# Side-chain choices in a minibinder against pig papillomavirus E6

Target, protein E6 from Sus scrofa papillomavirus 1: MAERPADLEGLCCRLGIQHSDLLLNCIFCNRHLSVGDLLSFMWKELQIVWRKDWPYGACSPCIKLQAEVQCWRDFHSSVFGETLEKEEGQPLANITVRCTVCWKKLGGYEKIVLVDNGQRFHYIGTGIRGLCLFCLRERQARRRPPPPPSSSSDTDSDEGPETWV

Starting binder, 64 residues: NRLRRLAYRLRNGDFTDEDEEELDELEEEFDAAMYAMLDEPPPAAGRESRRAARRRLRRLRAAQ

Backbone model:
């Protein structure tokens, strides 16, 4: 059988169609991806999943939901960039990081912004996460109201949906 | 839909043992797809199960 494409661009090329003509279902909810979902999926550099020789992607709402659940379920630790480089034995530029919230693969600039803003990186599952530029800016825009005292948790190791993002 | 319900219950503090079991079922169904989509290695064979790891982490947090 011919080789299975790994990404949306390759799939559209194999089928001889444009993205707007692609009918792709979300592997999580089985609904059709909108054009916006398809473009978002490609921009995040996510790979197509093949199940029983049928291609699937993921819609943007399911991606965010899965990312939230993964943080809750599989969190291991949080570190600053200097520590991350030591533990990985590589410069930050060479370390693959995906967004904690939306799974976008972070560019080199985005990783530098996290360091300059005193933000942490997180070991979650078998991957490394950090906020992409868009999600970081969204987080900063929302943090103006102080949280209630009883919702305060401990340090960088305490993970909940509210305190995580 | 099942995942949305679980996330809602988690955020509202209503997360039960039954919800944890349902999450474990979803985890088994979707993990291979999730790691393939992320282009990340799956958890290594012989590692502690995610269910056991979550319980251990919960116990450690409760002990503090």
């Amino acid at each position: 059988m011919a080789e299975r494409p790994a990404d949306l661009e390759g799939l559209c090329c194999r089928l001889g169609i444009q993205h707007s003509d692609l009918l792709l279902n979300c592997i999580f909810c089985n609904r059709h991806l909108s054009v916006g979902d398809l473009l978002s999926f490609m921009w995040k550099e996510l790979q197509i999943v093949w199940r029983k020789d049928w291609p699937y992607g993921a819609c943007s709402p399911c991606i965010k939901l899965q990312a939230e659940v993964q943080c809750w379920r599989d969190f291991h630790s949080s570190v600053f960039g200097e520590t991350l480089e030591k533990e990985e034995g590589q410069p930050l530029a060479n370390i693959t990081v995906r967004c904690t919230v939306c799974w976008k693969k972070l560019g080199g600039y985005e990783k530098i912004v996290l360091v300059d803003n005193g933000q942490r990186f997180h070991y979650i599952g078998t991957g490394i996460r950090g906020l992409c530029l868009f999600c970081l800016r969204e987080r900063q825009a929302r943090r103006r109201p102080p949280p209630p005292p009883s919702s305060s948790s401990d340090t960088d190791s305490d993970e909940g949906p509210e305190t995580w993002v | 839909n099942r995942l949305r319900r679980l996330a809602y219950r988690l955020r509202n503090g209503d997360f039960t043992d039954e919800d944890e079991e349902e999450l474990d079922e979803l985890e088994e169904e979707f993990d291979a797809a999730m790691y393939a989509m992320l282009d990340e290695p799956p958890p290594a064979a012989g590692r502690e199960s995610r269910r056991a790891a979550r319980r251990r982490l919960r116990r450690l947090r409760a002990a503090q």

The site on E6 included a largely hydrophobic pocket lined by Phe41, Leu46, Val49, Gly57 and Ala58, with Ile27, Phe28 and Trp103 nearby, and a helix running through Leu65, Glu68, Trp72 and Arg73. The binder had three helices. Its first lay along that target helix, its second ran from target Arg73 to the pocket, and its third approached target Trp72 and Asp74.

All structures and binding effects here were computed, and none should be taken as an experimental finding. A script chose the substitutions, and each design was built on the running best and compared with it.

## The second helix and its surroundings

L23F/M37L/P42H was predicted to leave binding about unchanged, so the starting design remained the running best. Binder Met37 had filled the pocket while its backbone hydrogen-bonded to that of target Gln47. Binder Leu23 had rested on target Arg73, and Pro42 had grazed target Thr126. The variant could not be placed reliably, so its new contacts were unknown and the tie was weak evidence that leucine suited the pocket.

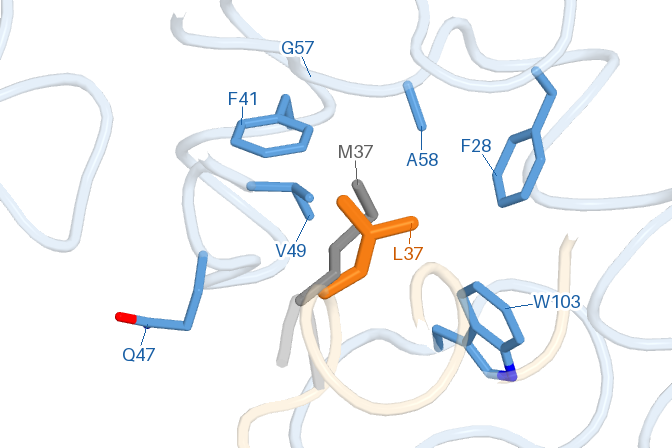
M37L near target Phe41, Gln47 and Val49, with the old side chain gray, the new one orange and target residues blue. These views use one predicted model apiece and draw its polar contacts as dashes; a bond that most other predictions lack is treated as absent in the text.

F15R/A33V/R54E was predicted to be tolerated, without gain, and was not kept. The larger Val33 touched target Val49 as well as Ile27, but binder positions 15 and 54 both let go of target Trp72. The pose shifted, taking binder Leu3 off the target helix and bringing Tyr35 against target Gln70, Asp74 and Gly125. Gains and losses may have cancelled.

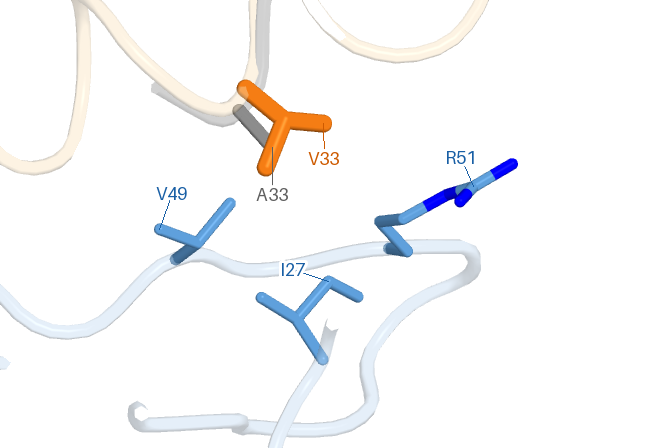
A33V beside target Ile27, Val49 and Arg51.

Y35F alone made no appreciable difference to predicted binding and was set aside. Binder Tyr35 had only skimmed target Gln70, Asp74, Gly125 and Thr126, while the phenylalanine settled against Thr126. The hydroxyl apparently contributed little at this polar edge.

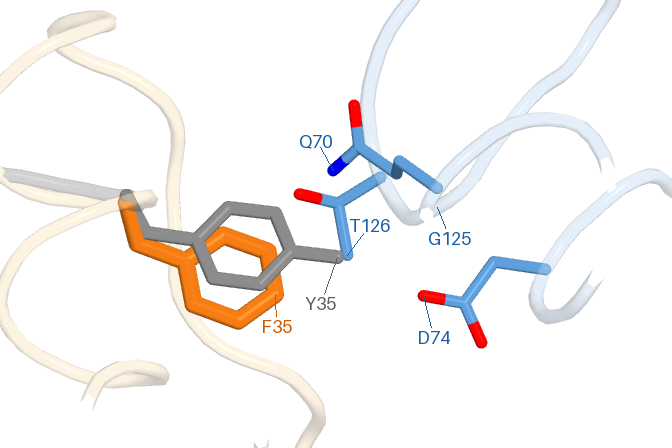
Y35F with target Gln70, Asp74, Gly125 and Thr126.

M34Y/M37T/R54Y was predicted to weaken binding and was dropped. Binder Met34 had lain against target Gln70 and Trp103, and Arg54 against target Trp72. No dependable pose emerged for the variant. A short, polar threonine could have underfilled the Met37 pocket, or a rigid tyrosine could have crowded position 34, but neither explanation was tested separately.

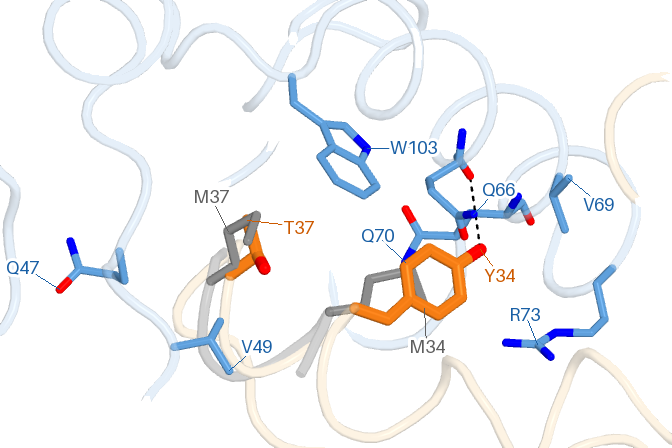
M37T and M34Y among target Gln47, Val49, Gln70 and Trp103.

## The helical face and the rim of the pocket

A7V/Y35F/D39G/S49H was predicted to strengthen binding greatly and became the running best. Binder Ala7 had brushed only target Leu65, whereas valine also reached lightly toward Glu68, Val69 and Trp72. His49 came within reach of target Arg73 and Asp74, where serine had made no lasting contact, and binder Ala53 now met Arg73. Phe35 stayed peripheral, and Gly39 gave up most of the aspartate's contact with target Gln47.

These light contacts did not readily explain so large a gain. Since Y35F had been neutral alone, the other substitutions or their combination probably mattered more.

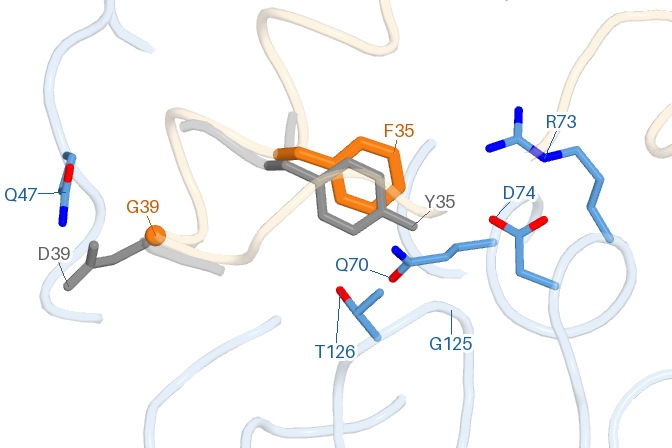
Y35F and D39G near target Gln47, Gln70, Arg73 and Asp74.

For R4Y/R11L/M37L/E40D, the prediction was weaker binding, and the running best stood. Tyr4 preserved the contact with target Leu65, but Leu11 lost the arginine's light contacts around target Glu68. Leu37 kept the backbone hydrogen bond and gained target Phe28 while losing Leu46 and Gly57. Asp40, one carbon shorter than glutamate, no longer formed the salt bridge to target Arg129. Reduced reach in the pocket or the loop could have contributed.

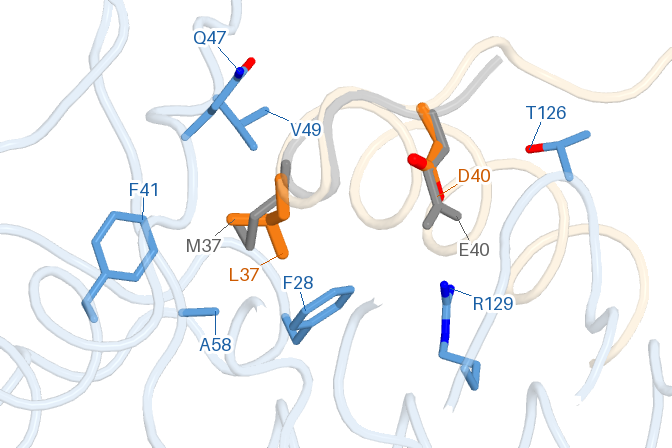
M37L and E40D with target Phe28, Phe41, Val49 and Arg129.

R4Q/M34L/A45V was predicted to be advantageous and was carried forward. Binder Leu34 retained methionine's contact with target Trp103 and added Gln66, plausibly because a branched hydrophobic side chain fitted well between them. Gln4 touched target Leu65 less than arginine had, and position 45 stayed clear of the target. Leu34 offered the most visible explanation, although it was not isolated.

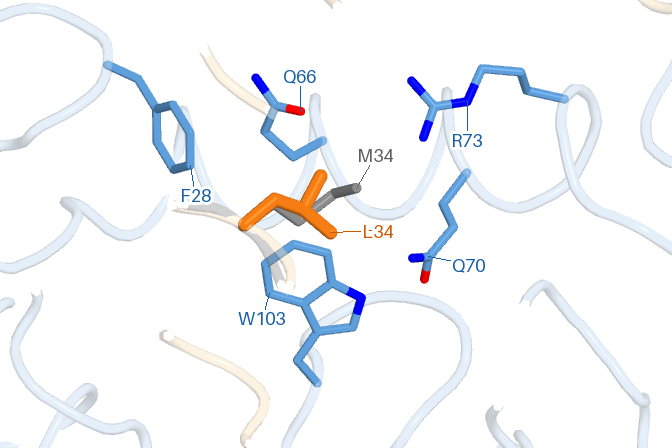
M34L among target Phe28, Gln66, Gln70 and Trp103.

The single substitution R11K was predicted to strengthen binding further, giving a new running best. Both arginine and lysine formed a salt bridge with target Glu68, so the contacts did not explain the gain. Lysine's smaller charged group may simply have fitted better there.

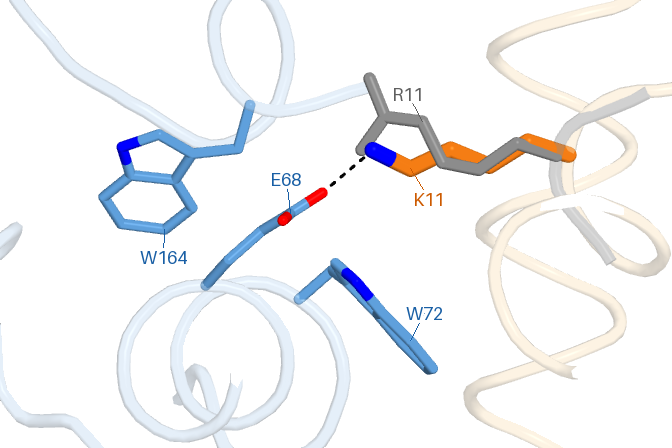
R11K beside target Glu68, Trp72 and Trp164.

## Around target Phe28, Gln66 and Arg73

F30S was predicted to be tolerated, with no improvement, and was not adopted. Serine still touched target Phe28, as the binder's phenylalanine had. Removing a whole ring at no clear cost suggested that this aromatic pairing contributed little.

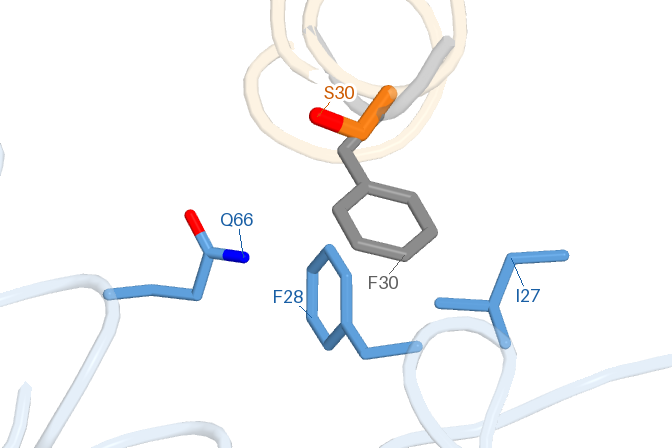
F30S next to target Ile27, Phe28 and Gln66.

E27R/L34M/Q64W was predicted to be severely damaging and was discarded. Binder Glu27 had formed a salt bridge with target Arg73, and its replacement put positive charge beside positive charge. Arg27 did find target Gln66 and Asp74, but binder Arg50 lost its own bridge to Asp74. Met34 traded target Gln66 for Gln70, Trp64 grazed target His122 instead of Glu162 and Val165, and binder Leu57 and Leu60 left Val165. The charge reversal was a plausible cause, though the disturbed third helix could also have mattered.

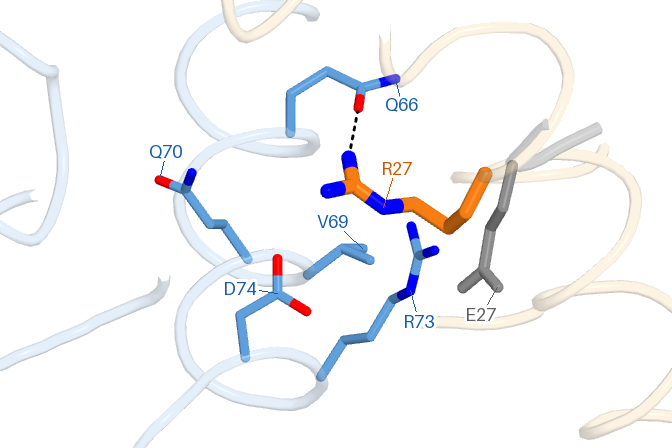
E27R with target Gln66, Val69, Arg73 and Asp74.

With Q4R/L34M/F35Y, which restored three starting residues, predicted binding stayed level and the running best was retained. Arg4 regained target Leu65, Met34 again swapped target Gln66 for Gln70, and Tyr35 hydrogen-bonded to Gln70 and Asp74. Binder Arg50 lost its bridge to Asp74, perhaps offsetting those bonds. Methionine was thus acceptable at position 34 in this setting, which cautioned against crediting leucine alone for the earlier gain.

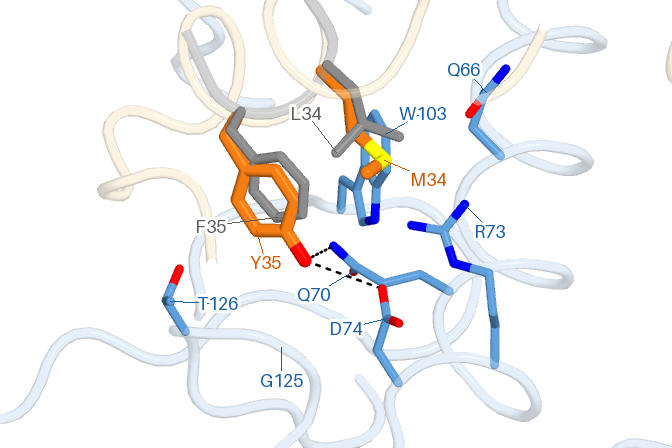
L34M and F35Y near target Gln66, Gln70, Asp74 and Trp103.

L3A/F30Y/L34I/E40A was predicted to be tolerated but no better, and was not kept. Ala3 loosened the contact with target Leu65, and Ala40 gave up the bridge to target Arg129. Meanwhile, Tyr30 hydrogen-bonded to the backbone of target Phe28, Ile34 added Phe28 to leucine's contacts, and binder Glu29 paired with target Arg51. The Arg129 bridge therefore looked dispensable, at least when other contacts formed.

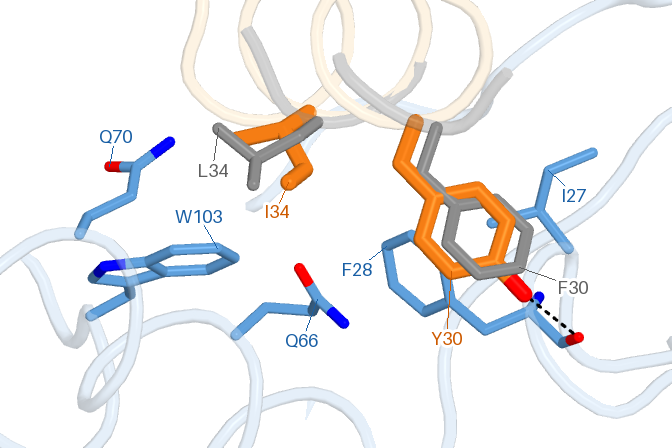
L34I and F30Y among target Ile27, Phe28, Gln66 and Trp103.

V7A/D24E/L34E/M37L was predicted to weaken binding sharply, leaving the running best in place. Glu34 lost target Gln66 and set a carboxylate against Trp103, where an aliphatic side chain had sat. Leu37 again missed target Leu46 and Gly57. Ala7 grazed only target Leu65, and position 24 remained out of contact. The pose shifted, breaking the bridges from binder Lys11 to target Glu68 and from binder Asp31 to target Arg73. Partly burying a charge could have been costly, but the blame could not be assigned to one substitution.

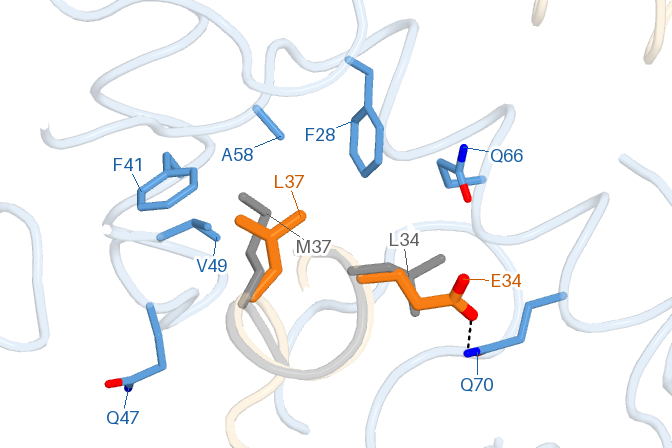
M37L and L34E with target Phe28, Phe41, Val49 and Gln66.

## The binder's N-terminus and the pocket

N1R was predicted to be damaging and was not taken forward. Binder Asn1 had only brushed target Cys62 and Leu65, and arginine made no persistent contact. So small a loss hardly explained the result. Asparagine often caps the start of a helix, where positive charge is unfavorable, so the effect may have arisen within the binder.

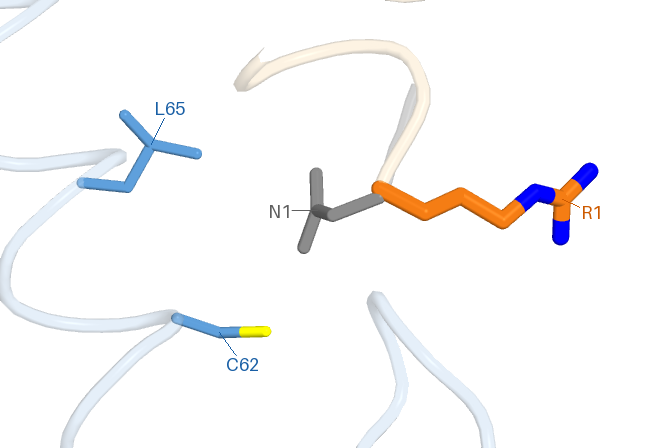
N1R near target Cys62 and Leu65.

A large loss of binding was predicted for A33G/M37P/L38A, and it too was dropped. Binder Ala33 had touched target Ile27 and Val49, Met37 had occupied the pocket, and Leu38 had leaned on target Trp103. The variant had no trustworthy pose. All three substitutions removed hydrophobic surface, and glycine and proline both tend to destabilize helices, so this segment probably lost shape as well as contacts.

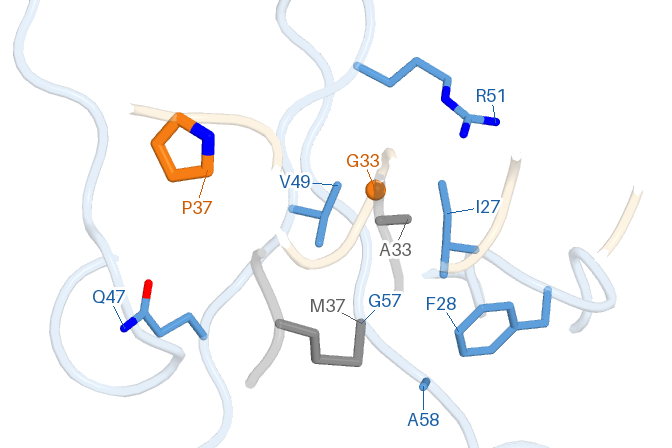
M37P and A33G laid onto the earlier design's pose, beside target Ile27, Gln47, Val49 and Ala58.

## The third helix and the target's C-terminus

L57V left predicted binding essentially unchanged and was not adopted. Like leucine, valine contacted target Trp72 and Val165, suggesting that a smaller hydrophobic side chain sufficed there.

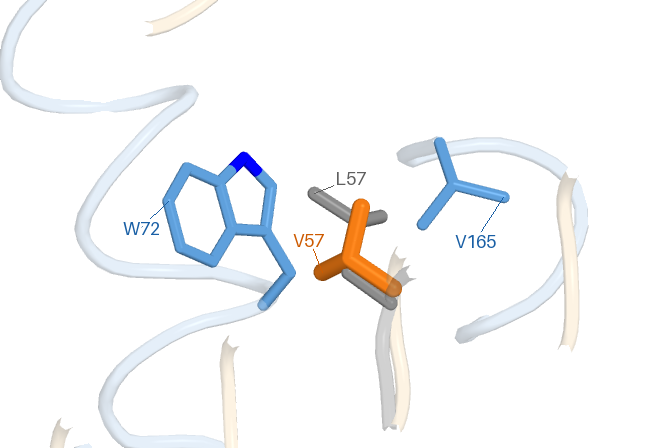
L57V with target Trp72 and Val165.

R61L was predicted to be tolerated without benefit, so the running best stayed. Leucine kept the contact with target Val165 but could not make arginine's hydrogen bond to its backbone. Binder Leu60 moved from Val165 to target Glu162. That hydrogen bond appeared to matter little.

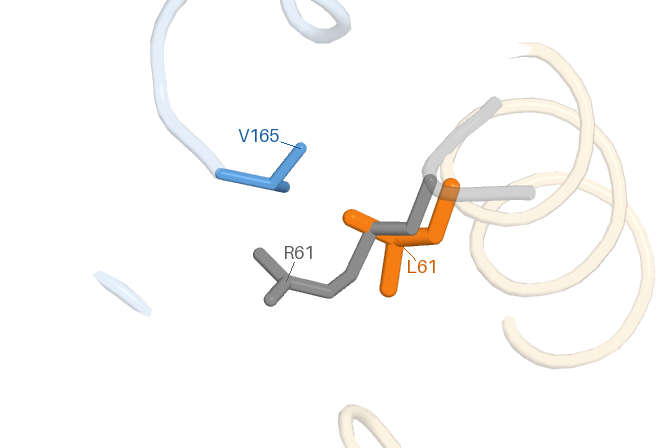
R61L beside target Val165.

## The overall interface

The best design carried R4Q/A7V/R11K/M34L/Y35F/D39G/A45V/S49H. It was predicted to bind far more strongly than the start, with a confidently modelled interface.

Its sequence: NRLQRLVYRLKNGDFTDEDEEELDELEEEFDAALFAMLGEPPPAVGREHRRAARRRLRRLRAAQ

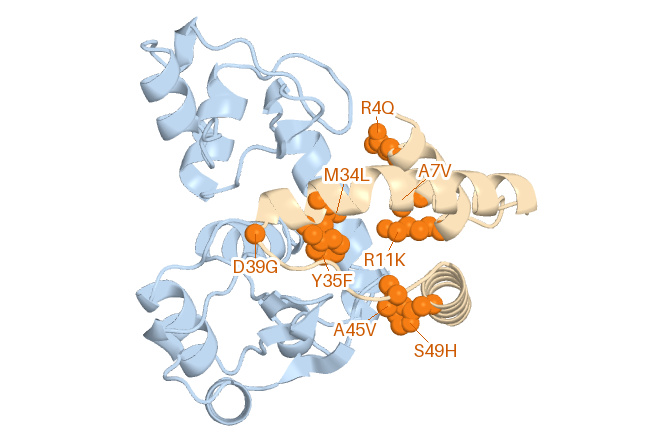
The final complex, with the target pale blue, the binder pale orange and side chains that differ from the start as orange spheres.

The predictions favored an intact second helix presenting hydrophobic side chains: Met37 in the pocket, with its backbone bonded to target Gln47, Ala33 by target Ile27 and Val49, and Leu34 and Leu38 against target Trp103. No design that replaced Met37 improved, although it was never changed alone. Position 34 also accepted methionine or isoleucine.

Along the target helix, the favored arrangement put acidic Glu27 and Asp31 opposite target Arg73, lysine at 11 opposite target Glu68, and aliphatic residues at 10 and 57 against target Trp72. Val7, Gly39 and His49 were worth retaining as part of the largest predicted gain. Binder positions 30, 35, 40 and 61 were more forgiving.

The predictions argued against arginine at position 1. On the less direct evidence of combined substitutions, they also disfavored positive charge at 27, glutamate or tyrosine at 34, and short or helix-breaking residues at 37.